The target is the ribosomal silencing factor RsfS from Flavobacteriales.

Target sequence: MNPITPPPTEALTQAIVEGLDSLKAHDIVSLDLRPLTHAIASTFVIASGTSRTQVEALARSVEATTTTTLNERPWGVHGLRGGEWVILDYSDVVVHIFHDESRAHYALEELWGDAPAQHHKAQENA

Starting minibinder: MTKDEKRILKLIALIRPMVKDLRANPNPADDDYGVLAPLIQEARPYADPAQRKTLEELVAEAHNR

Folding the sequences together gives this model.
Amino acid sequence: MNPITPPPTEALTQAIVEGLDSLKAHDIVSLDLRPLTHAIASTFVIASGTSRTQVEALARSVEATTTTTLNERPWGVHGLRGGEWVILDYSDVVVHIFHDESRAHYALEELWGDAPAQHHKAQENA
Amino acid sequence: MTKDEKRILKLIALIRPMVKDLRANPNPADDDYGVLAPLIQEARPYADPAQRKTLEELVAEAHNR
């Protein structure tokens, strides 16, 4: 039985993770922002690629996977040309794809260290 | 200091040099300024009135009229 309404945030998050994993992103983490008082998005998904080219490909894979499986497209894609930090804005879910050194430099996920985290490599392979 | 107060301070510290770099090399792909626009939008709910003014000034600097 298929739902009539758009898929929940969890389904979107899983499609995003699938798109990231299909091109071998690593350190895929989702952060649940719902317990935080001021957060606009419900979820951040954060992942790494080892090169600018892989970061660009990961972003395209995510968009393709969410479109194909859920008919969901991001409201905006930012930073794609640079390939060091790409944001895909799905409104309720925001995806951050970093080149490895940029992820360490910006340490963005530490800023939301109070958010519950799920590490998807362990989830998918357990 | 609360997590929210630390968060906004670190976000502003992150955004300032990004704006400076953008102004020094003002050929972004489009008017979205790369990741600056969504990053400032994510920061704004945590900002007190003075910090909101700082963010607005950074947006204006990035716009480079």
């Amino acid at each position: 039985m298929n739902p009539i309404t758009p898929p929940p945030t969890e389904a979107l998050t899983q499609a995003i993770v699938e798109g990231l994993d299909s091109l071998k992103a690593h350190d895929i983490v989702s952060l649940d922002l719902r317990p935080l008082t001021h957060a606009i998005a419900s979820t951040f998904v954060i992942a790494s690629g080892t090169s600018r080219t892989q970061v660009e490909a990961l972003a395209r894979s995510v968009e393709a996977t969410t479109t194909t499986t859920l008919n969901e497209r991001p409201w905006g894609v930012h930073g794609l040309r640079g390939g060091e930090w790409v944001i895909l804005d799905y409104s309720d879910v925001v995806v951050h794809i970093f080149h490895d050194e940029s992820r360490a430099h910006y340490a963005l996920e530490e800023l939301w260290g109070d958010a519950p985290a799920q590490h998807h490599k362990a989830q998918e392979n357990a | 200091m609360t997590k929210d107060e630390k968060r906004i301070l670190k976000l502003i510290a992150l955004i300032r040099p990004m704006v400076k770099d953008l102004r020094a090399n003002p050929n972004p792909a489009d008017d979205d300024y790369g990741v600056l626009a969504p990053l400032i939008q994510e920061a704004r709910p945590y900002a007190d009135p003075a910090q909101r003014k700082t963010l607005e000034e950074l947006v204006a600097e990035a716009h480079n009229r």

All structures and binding outcomes here were predicted from models rather than measured.

With L11Y and L39W, the binder was expected to bind much less tightly. Its Leu11, in helix 1, had rested against target Leu111 and Trp112, and its Leu39, in helix 2, against target Trp85. The variant could not be placed reliably on the target. One or both rings may have been too bulky, and the starting design remained the template.

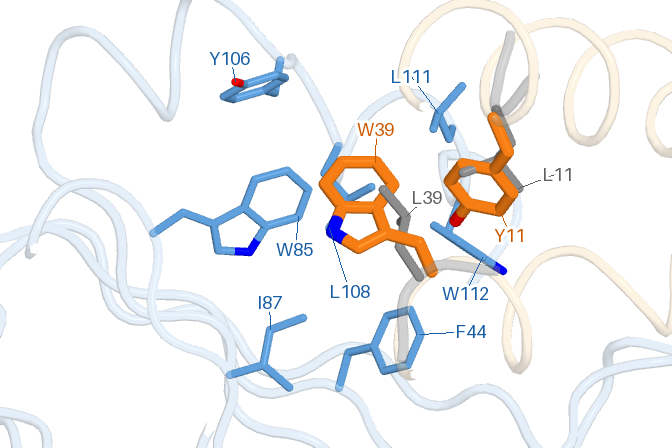
L11Y and L39W, overlaid on the earlier pose near target Trp85, Leu111 and Trp112, with old side chains gray, new ones orange and target residues blue. Throughout, dashed lines are the polar contacts of just the one model drawn; a bond that most other predictions lack is treated as absent in the text.

My guess from the modelling was that E42M greatly strengthened binding. In helix 2, Glu42 had touched target Phe44, and methionine kept that contact while also reaching target Trp112. A flexible, nonpolar side chain probably suited these aromatics better than a carboxylate did. Binder Asp4 also gained a hydrogen bond to target Thr37, and this variant became the template.

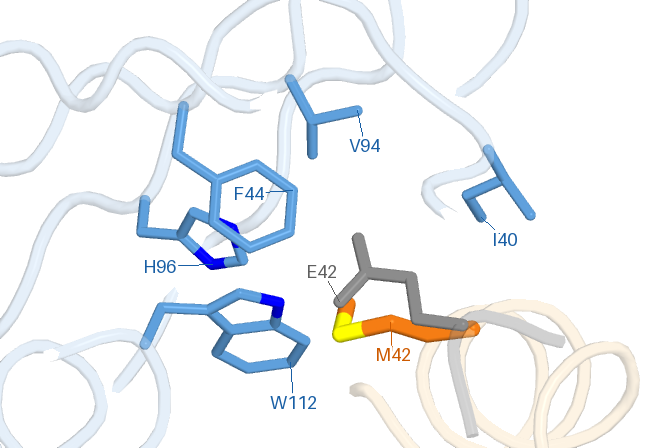
E42M beside target Ile40, Phe44 and Trp112.

After D32W and Y46S, the predicted affinity was far lower. In helix 2, Asp32 had only grazed target Arg81, while Tyr46 had leaned on target His38. No dependable complex emerged, so losing the tyrosine ring was a plausible cause that I could not separate from adding the tryptophan.

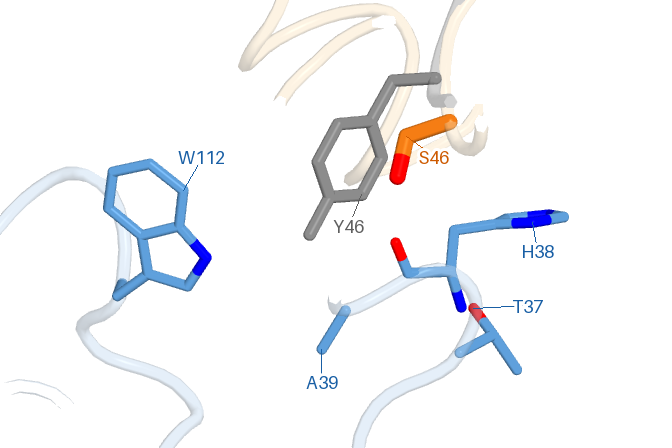
Y46S, overlaid on the earlier pose near target Thr37, His38 and Trp112.

With M18Y, tighter binding was expected. The tyrosine in helix 1 met the same target residues as the methionine, Trp85 and Tyr106, and its ring may have fitted them better. Nearby, binder Leu14 picked up target Trp85, Leu108 and Leu111, although binder Lys3, Arg7 and Leu11 each lost some packing, so the benefit may also have come from how the helix settled. The template now carried E42M and M18Y.

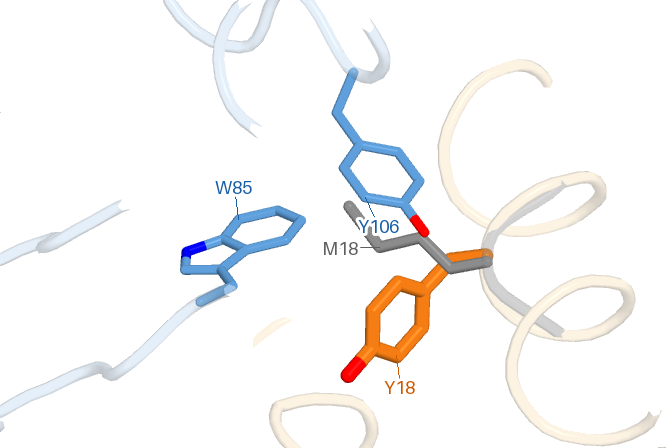
M18Y beside target Trp85 and Tyr106, with the old binder overlaid on the new pose.

My reading of the prediction was that D4A with V35M weakened binding severely. Alanine in helix 1 gave up the hydrogen bond to target Thr37. In helix 2, methionine kept the valine's contacts with target His78, Trp85 and Ile87 but traded Val86 for Gly79. Binder Leu14 and Tyr18 also lost packing, which new contacts from binder Lys3 and Gly34 apparently did not offset. Neither replacement was kept.

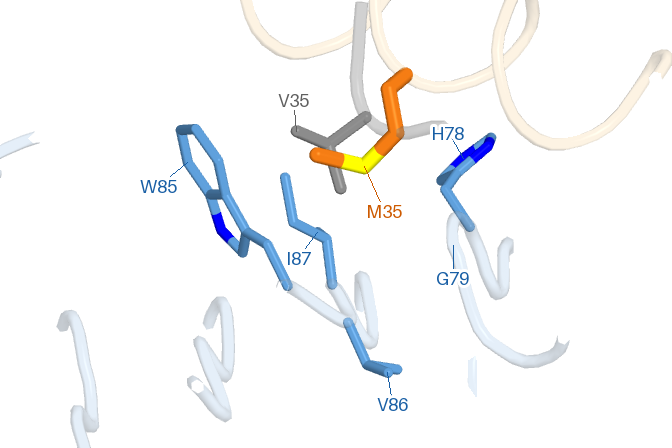
V35M among target His78, Gly79, Trp85, Val86 and Ile87.

After D32Y and Y46L, the computed affinity fell sharply. In the template, Asp32 had just brushed target Gly79, whereas Tyr46 had hydrogen-bonded to the backbone of target Thr37 and lain against His38 and Trp112. Leucine's side chain could not supply that bond, which made it my main suspect, but the pair gave no trustworthy structure to check.

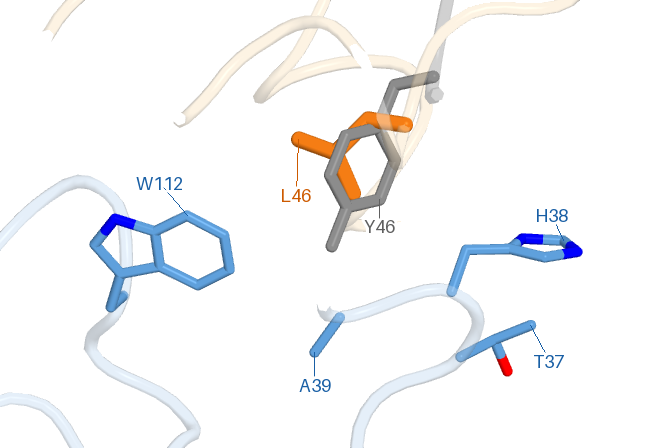
Y46L near target Thr37, His38 and Trp112.

With L39F alone, the binder was expected to hold on far more weakly. Its Leu39 had sat against target Trp85, and with phenylalanine there the model found no convincing way to dock. Both residues are hydrophobic, so size or shape was the likely problem, in line with the earlier variant containing L39W.

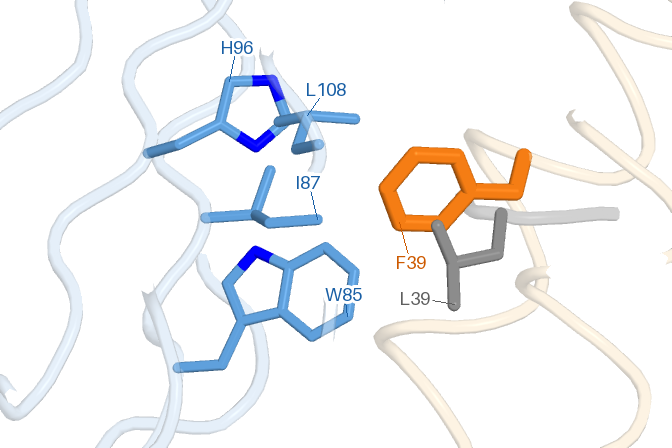
L39F near target Trp85, Ile87, His96 and Leu108.

My guess from the model was that K10F with Q41I greatly weakened binding. Binder Lys10 had lain against target Leu111, and binder Gln41 had hardly reached target Ile40. Greasier side chains might seem suited to such neighbours, yet the variant had no reliable bound arrangement, and the old contacts did not explain why.

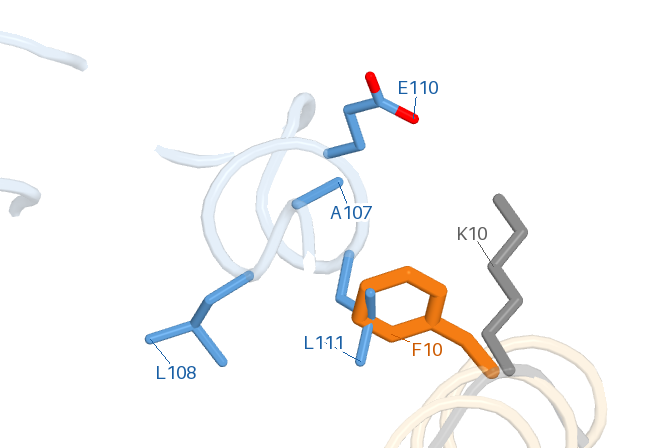
K10F, overlaid on the earlier pose near target Glu110 and Leu111.

After Y46N, the predicted affinity was lower. Asparagine made no lasting contact where the binder's tyrosine had bonded to the backbone of target Thr37 and touched His38 and Trp112. Although it can form hydrogen bonds, it was probably too short to reach. The template kept Tyr46.

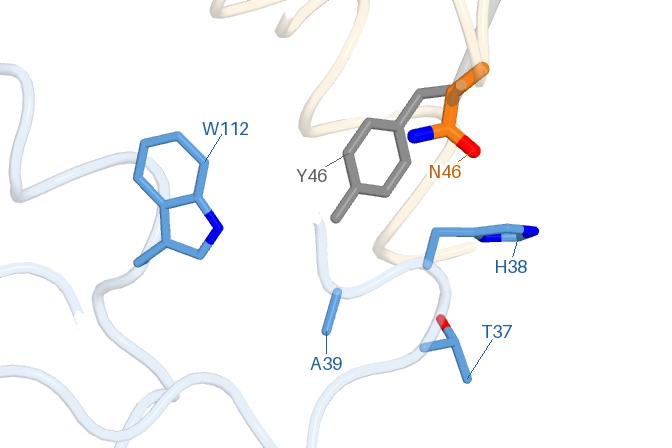
Y46N near target Thr37, His38 and Trp112.

With L14Y, much looser binding was expected. Leu14 in helix 1 had nestled among target Trp85, Leu108 and Leu111, and the tyrosine variant could not be positioned with confidence. I inferred that this nonpolar patch had trouble accommodating the larger ring, its hydroxyl, or both.

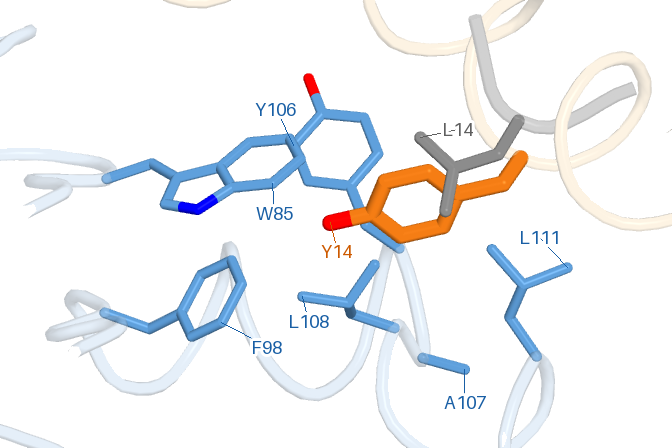
L14Y among target Trp85, Tyr106, Leu108 and Leu111.

Going by the prediction, I judged that G34L weakened binding a great deal. Gly34 in helix 2 had skimmed target His78 and Gly79. Leucine made only glancing contact with His78, and neighbouring binder Val35 lost target Val86. The helix may have needed a tiny residue to approach closely, though these small contact changes did not fully explain the drop.

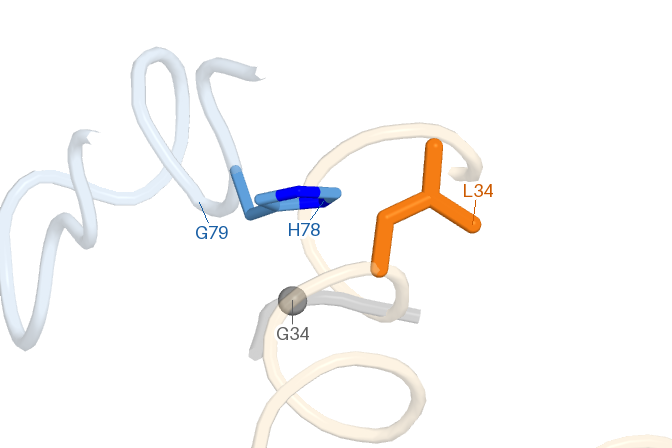
G34L beside target His78 and Gly79.

After L14F and Y46W, the modelled affinity was much lower. Binder Phe14 still touched target Trp85 and Leu111 but exchanged Leu108 for Tyr106. Binder Trp46 preserved the tyrosine's hydrogen bond and packing, and added packing against target Thr37 and Ala39. Meanwhile, binder Leu11 lost target Leu111, and binder Val35 lost target Val86. The bigger rings may have made local contacts at the expense of the overall fit, and the template stayed unchanged.

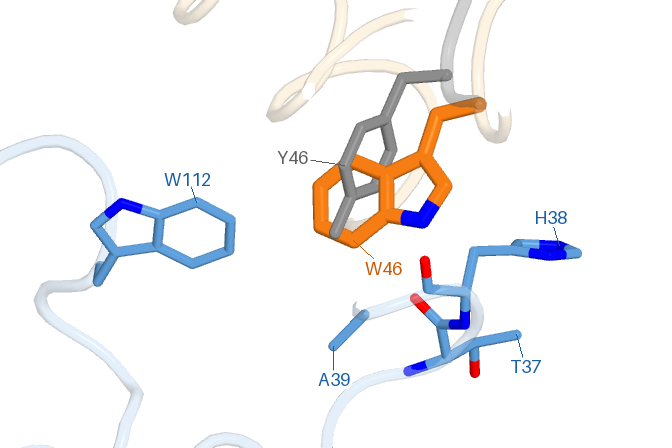
Y46W beside target Thr37, His38, Ala39 and Trp112.

With M42Q, the binder was expected to bind far less tightly. Its Met42 had touched target Ile40, Phe44 and Trp112, and glutamine lost Trp112. Because the two side chains are similar in length, this suggested that a polar amide was a poor match for the patch, much as the original glutamate had been.

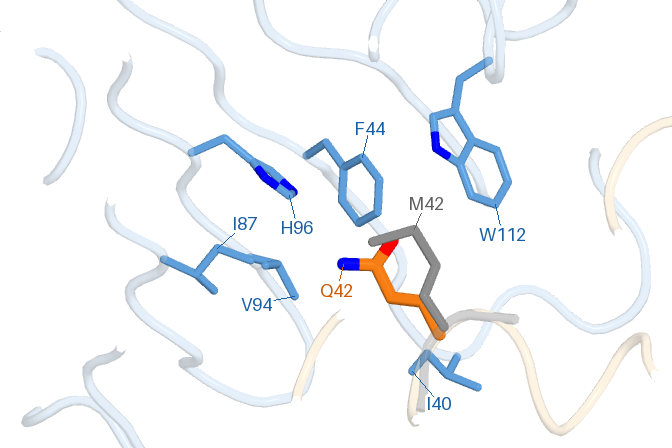
M42Q near target Ile40, Phe44 and Trp112.

My guess from the calculation was that D4G weakened binding. Glycine removed the hydrogen bond from binder Asp4 to target Thr37, and a gained contact between binder Pro45 and target His38 evidently did not compensate. Glycine may also have loosened helix 1, but the missing bond was the feature shared with the earlier variant containing D4A.

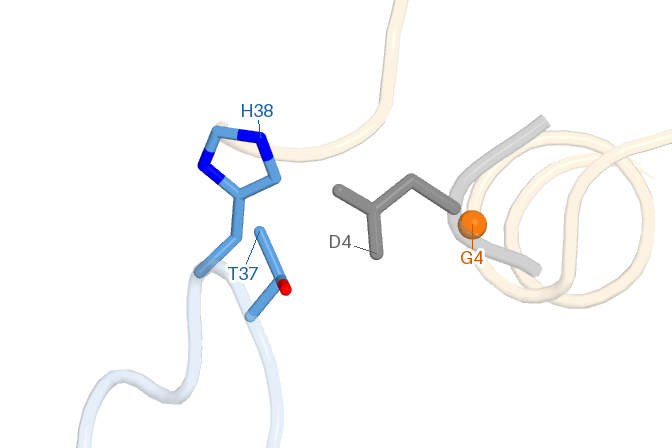
D4G near target Thr37 and His38.

After P38F and Q41R, the predicted affinity was higher. In helix 2, Pro38 had touched target His78 and Ile87. Phenylalanine left His78 and spread across target Ile40, Phe44, Ile87, Val94 and His96, a largely nonpolar surface formed mostly by strands. Binder Arg41 packed against target Ile40, which glutamine had scarcely reached, and formed a salt bridge with target Asp89. Either the fuller packing or the charge pairing could have been responsible.

Helix 1 contacts shifted too. Binder Lys3 met target Asp114, binder Arg7 packed against target Leu111, and binder Lys10 paired with target Glu110, while binder Leu14 let go of target Trp85, Leu108 and Leu111. Both replacements joined the template.

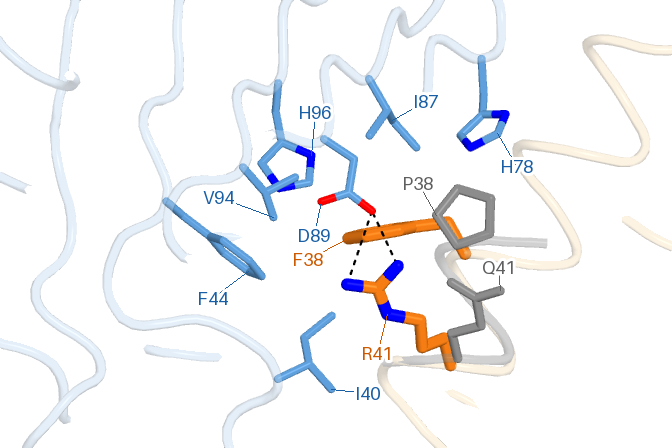
P38F and Q41R with target Ile40, Phe44, Ile87, Asp89, Val94 and His96.

With D31S and M42Q, weaker binding was expected. Asp31 in helix 2 had hydrogen-bonded to the backbone of target Leu80 and Arg81. Serine stayed against target His78 and Gly79 but swapped those bonds for one between its own backbone and that of Gly79. Binder Gln42 only brushed target Ile40 and Phe44, where methionine had engaged both along with Trp85 and Trp112. The recent contact changes in helix 1 also reversed. M42Q had hurt on its own and probably contributed again, leaving the effect of D31S uncertain.

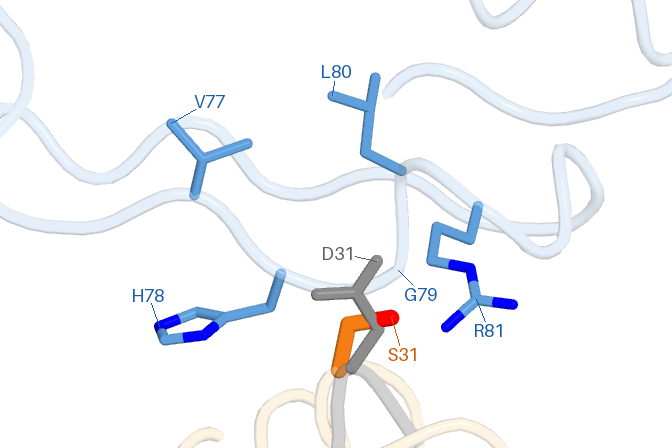
D31S beside target His78, Gly79, Leu80 and Arg81.

I took the prediction to mean that R7E with K10H weakened binding drastically. Binder Arg7 had made a salt bridge with target Asp114, hydrogen-bonded to the backbone of Leu111, and rested on Leu111 and Trp112. Glutamate touched only Trp112, with a hydrogen bond to it. Binder His10 stayed against target Leu111 but lacked the lysine's salt bridge to Glu110. Removing positive charge beside these acidic residues was the likely cost, despite regained packing by binder Leu14 and Tyr18. Neither replacement was kept.

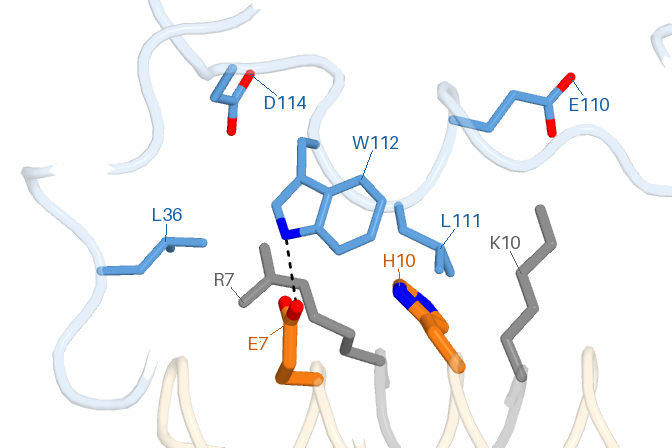
R7E and K10H near target Glu110, Leu111, Trp112 and Asp114.

The best design overall combined M18Y, P38F, Q41R and E42M. It had a confidently modelled interface and was predicted to bind far more tightly than the start.

Its sequence: MTKDEKRILKLIALIRPYVKDLRANPNPADDDYGVLAFLIRMARPYADPAQRKTLEELVAEAHNR

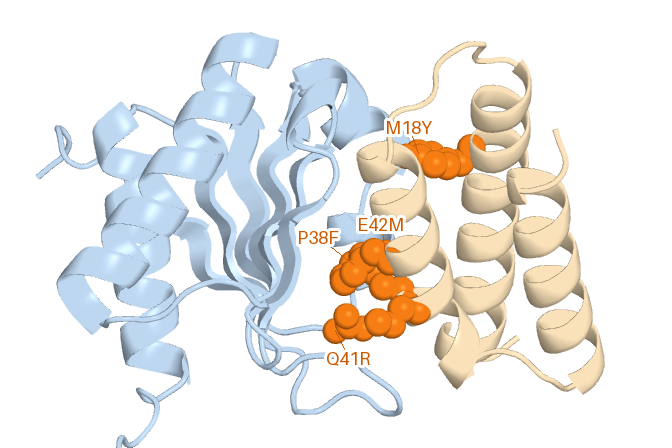
The whole final complex, with the target pale blue, the binder pale orange and side chains that differ from the start as orange spheres.

Against RsfS, the predictions favored nonpolar packing from helix 2 with polar contacts around it. The clearest preference was for methionine at binder position 42, against target Ile40, Phe44 and Trp112. Binder Phe38 on the target's strands and Arg41 beside target Asp89 were favored as a pair. Binder Tyr18 helped when introduced, though it had no steady contact in the final complex. The models also favored binder Asp4 and Tyr46 hydrogen-bonding to target Thr37 and, on the evidence of a paired change, positive side chains at binder positions 7 and 10 facing target Asp114 and Glu110.

The predictions argued against polar residues at binder position 42, aromatic rings in place of Leu14 or Leu39, bulk at Gly34, and shortening Asp4 or Tyr46. A larger hydrophobic side chain was often unfavorable even beside a hydrophobic patch, probably because shape mattered as much as chemistry.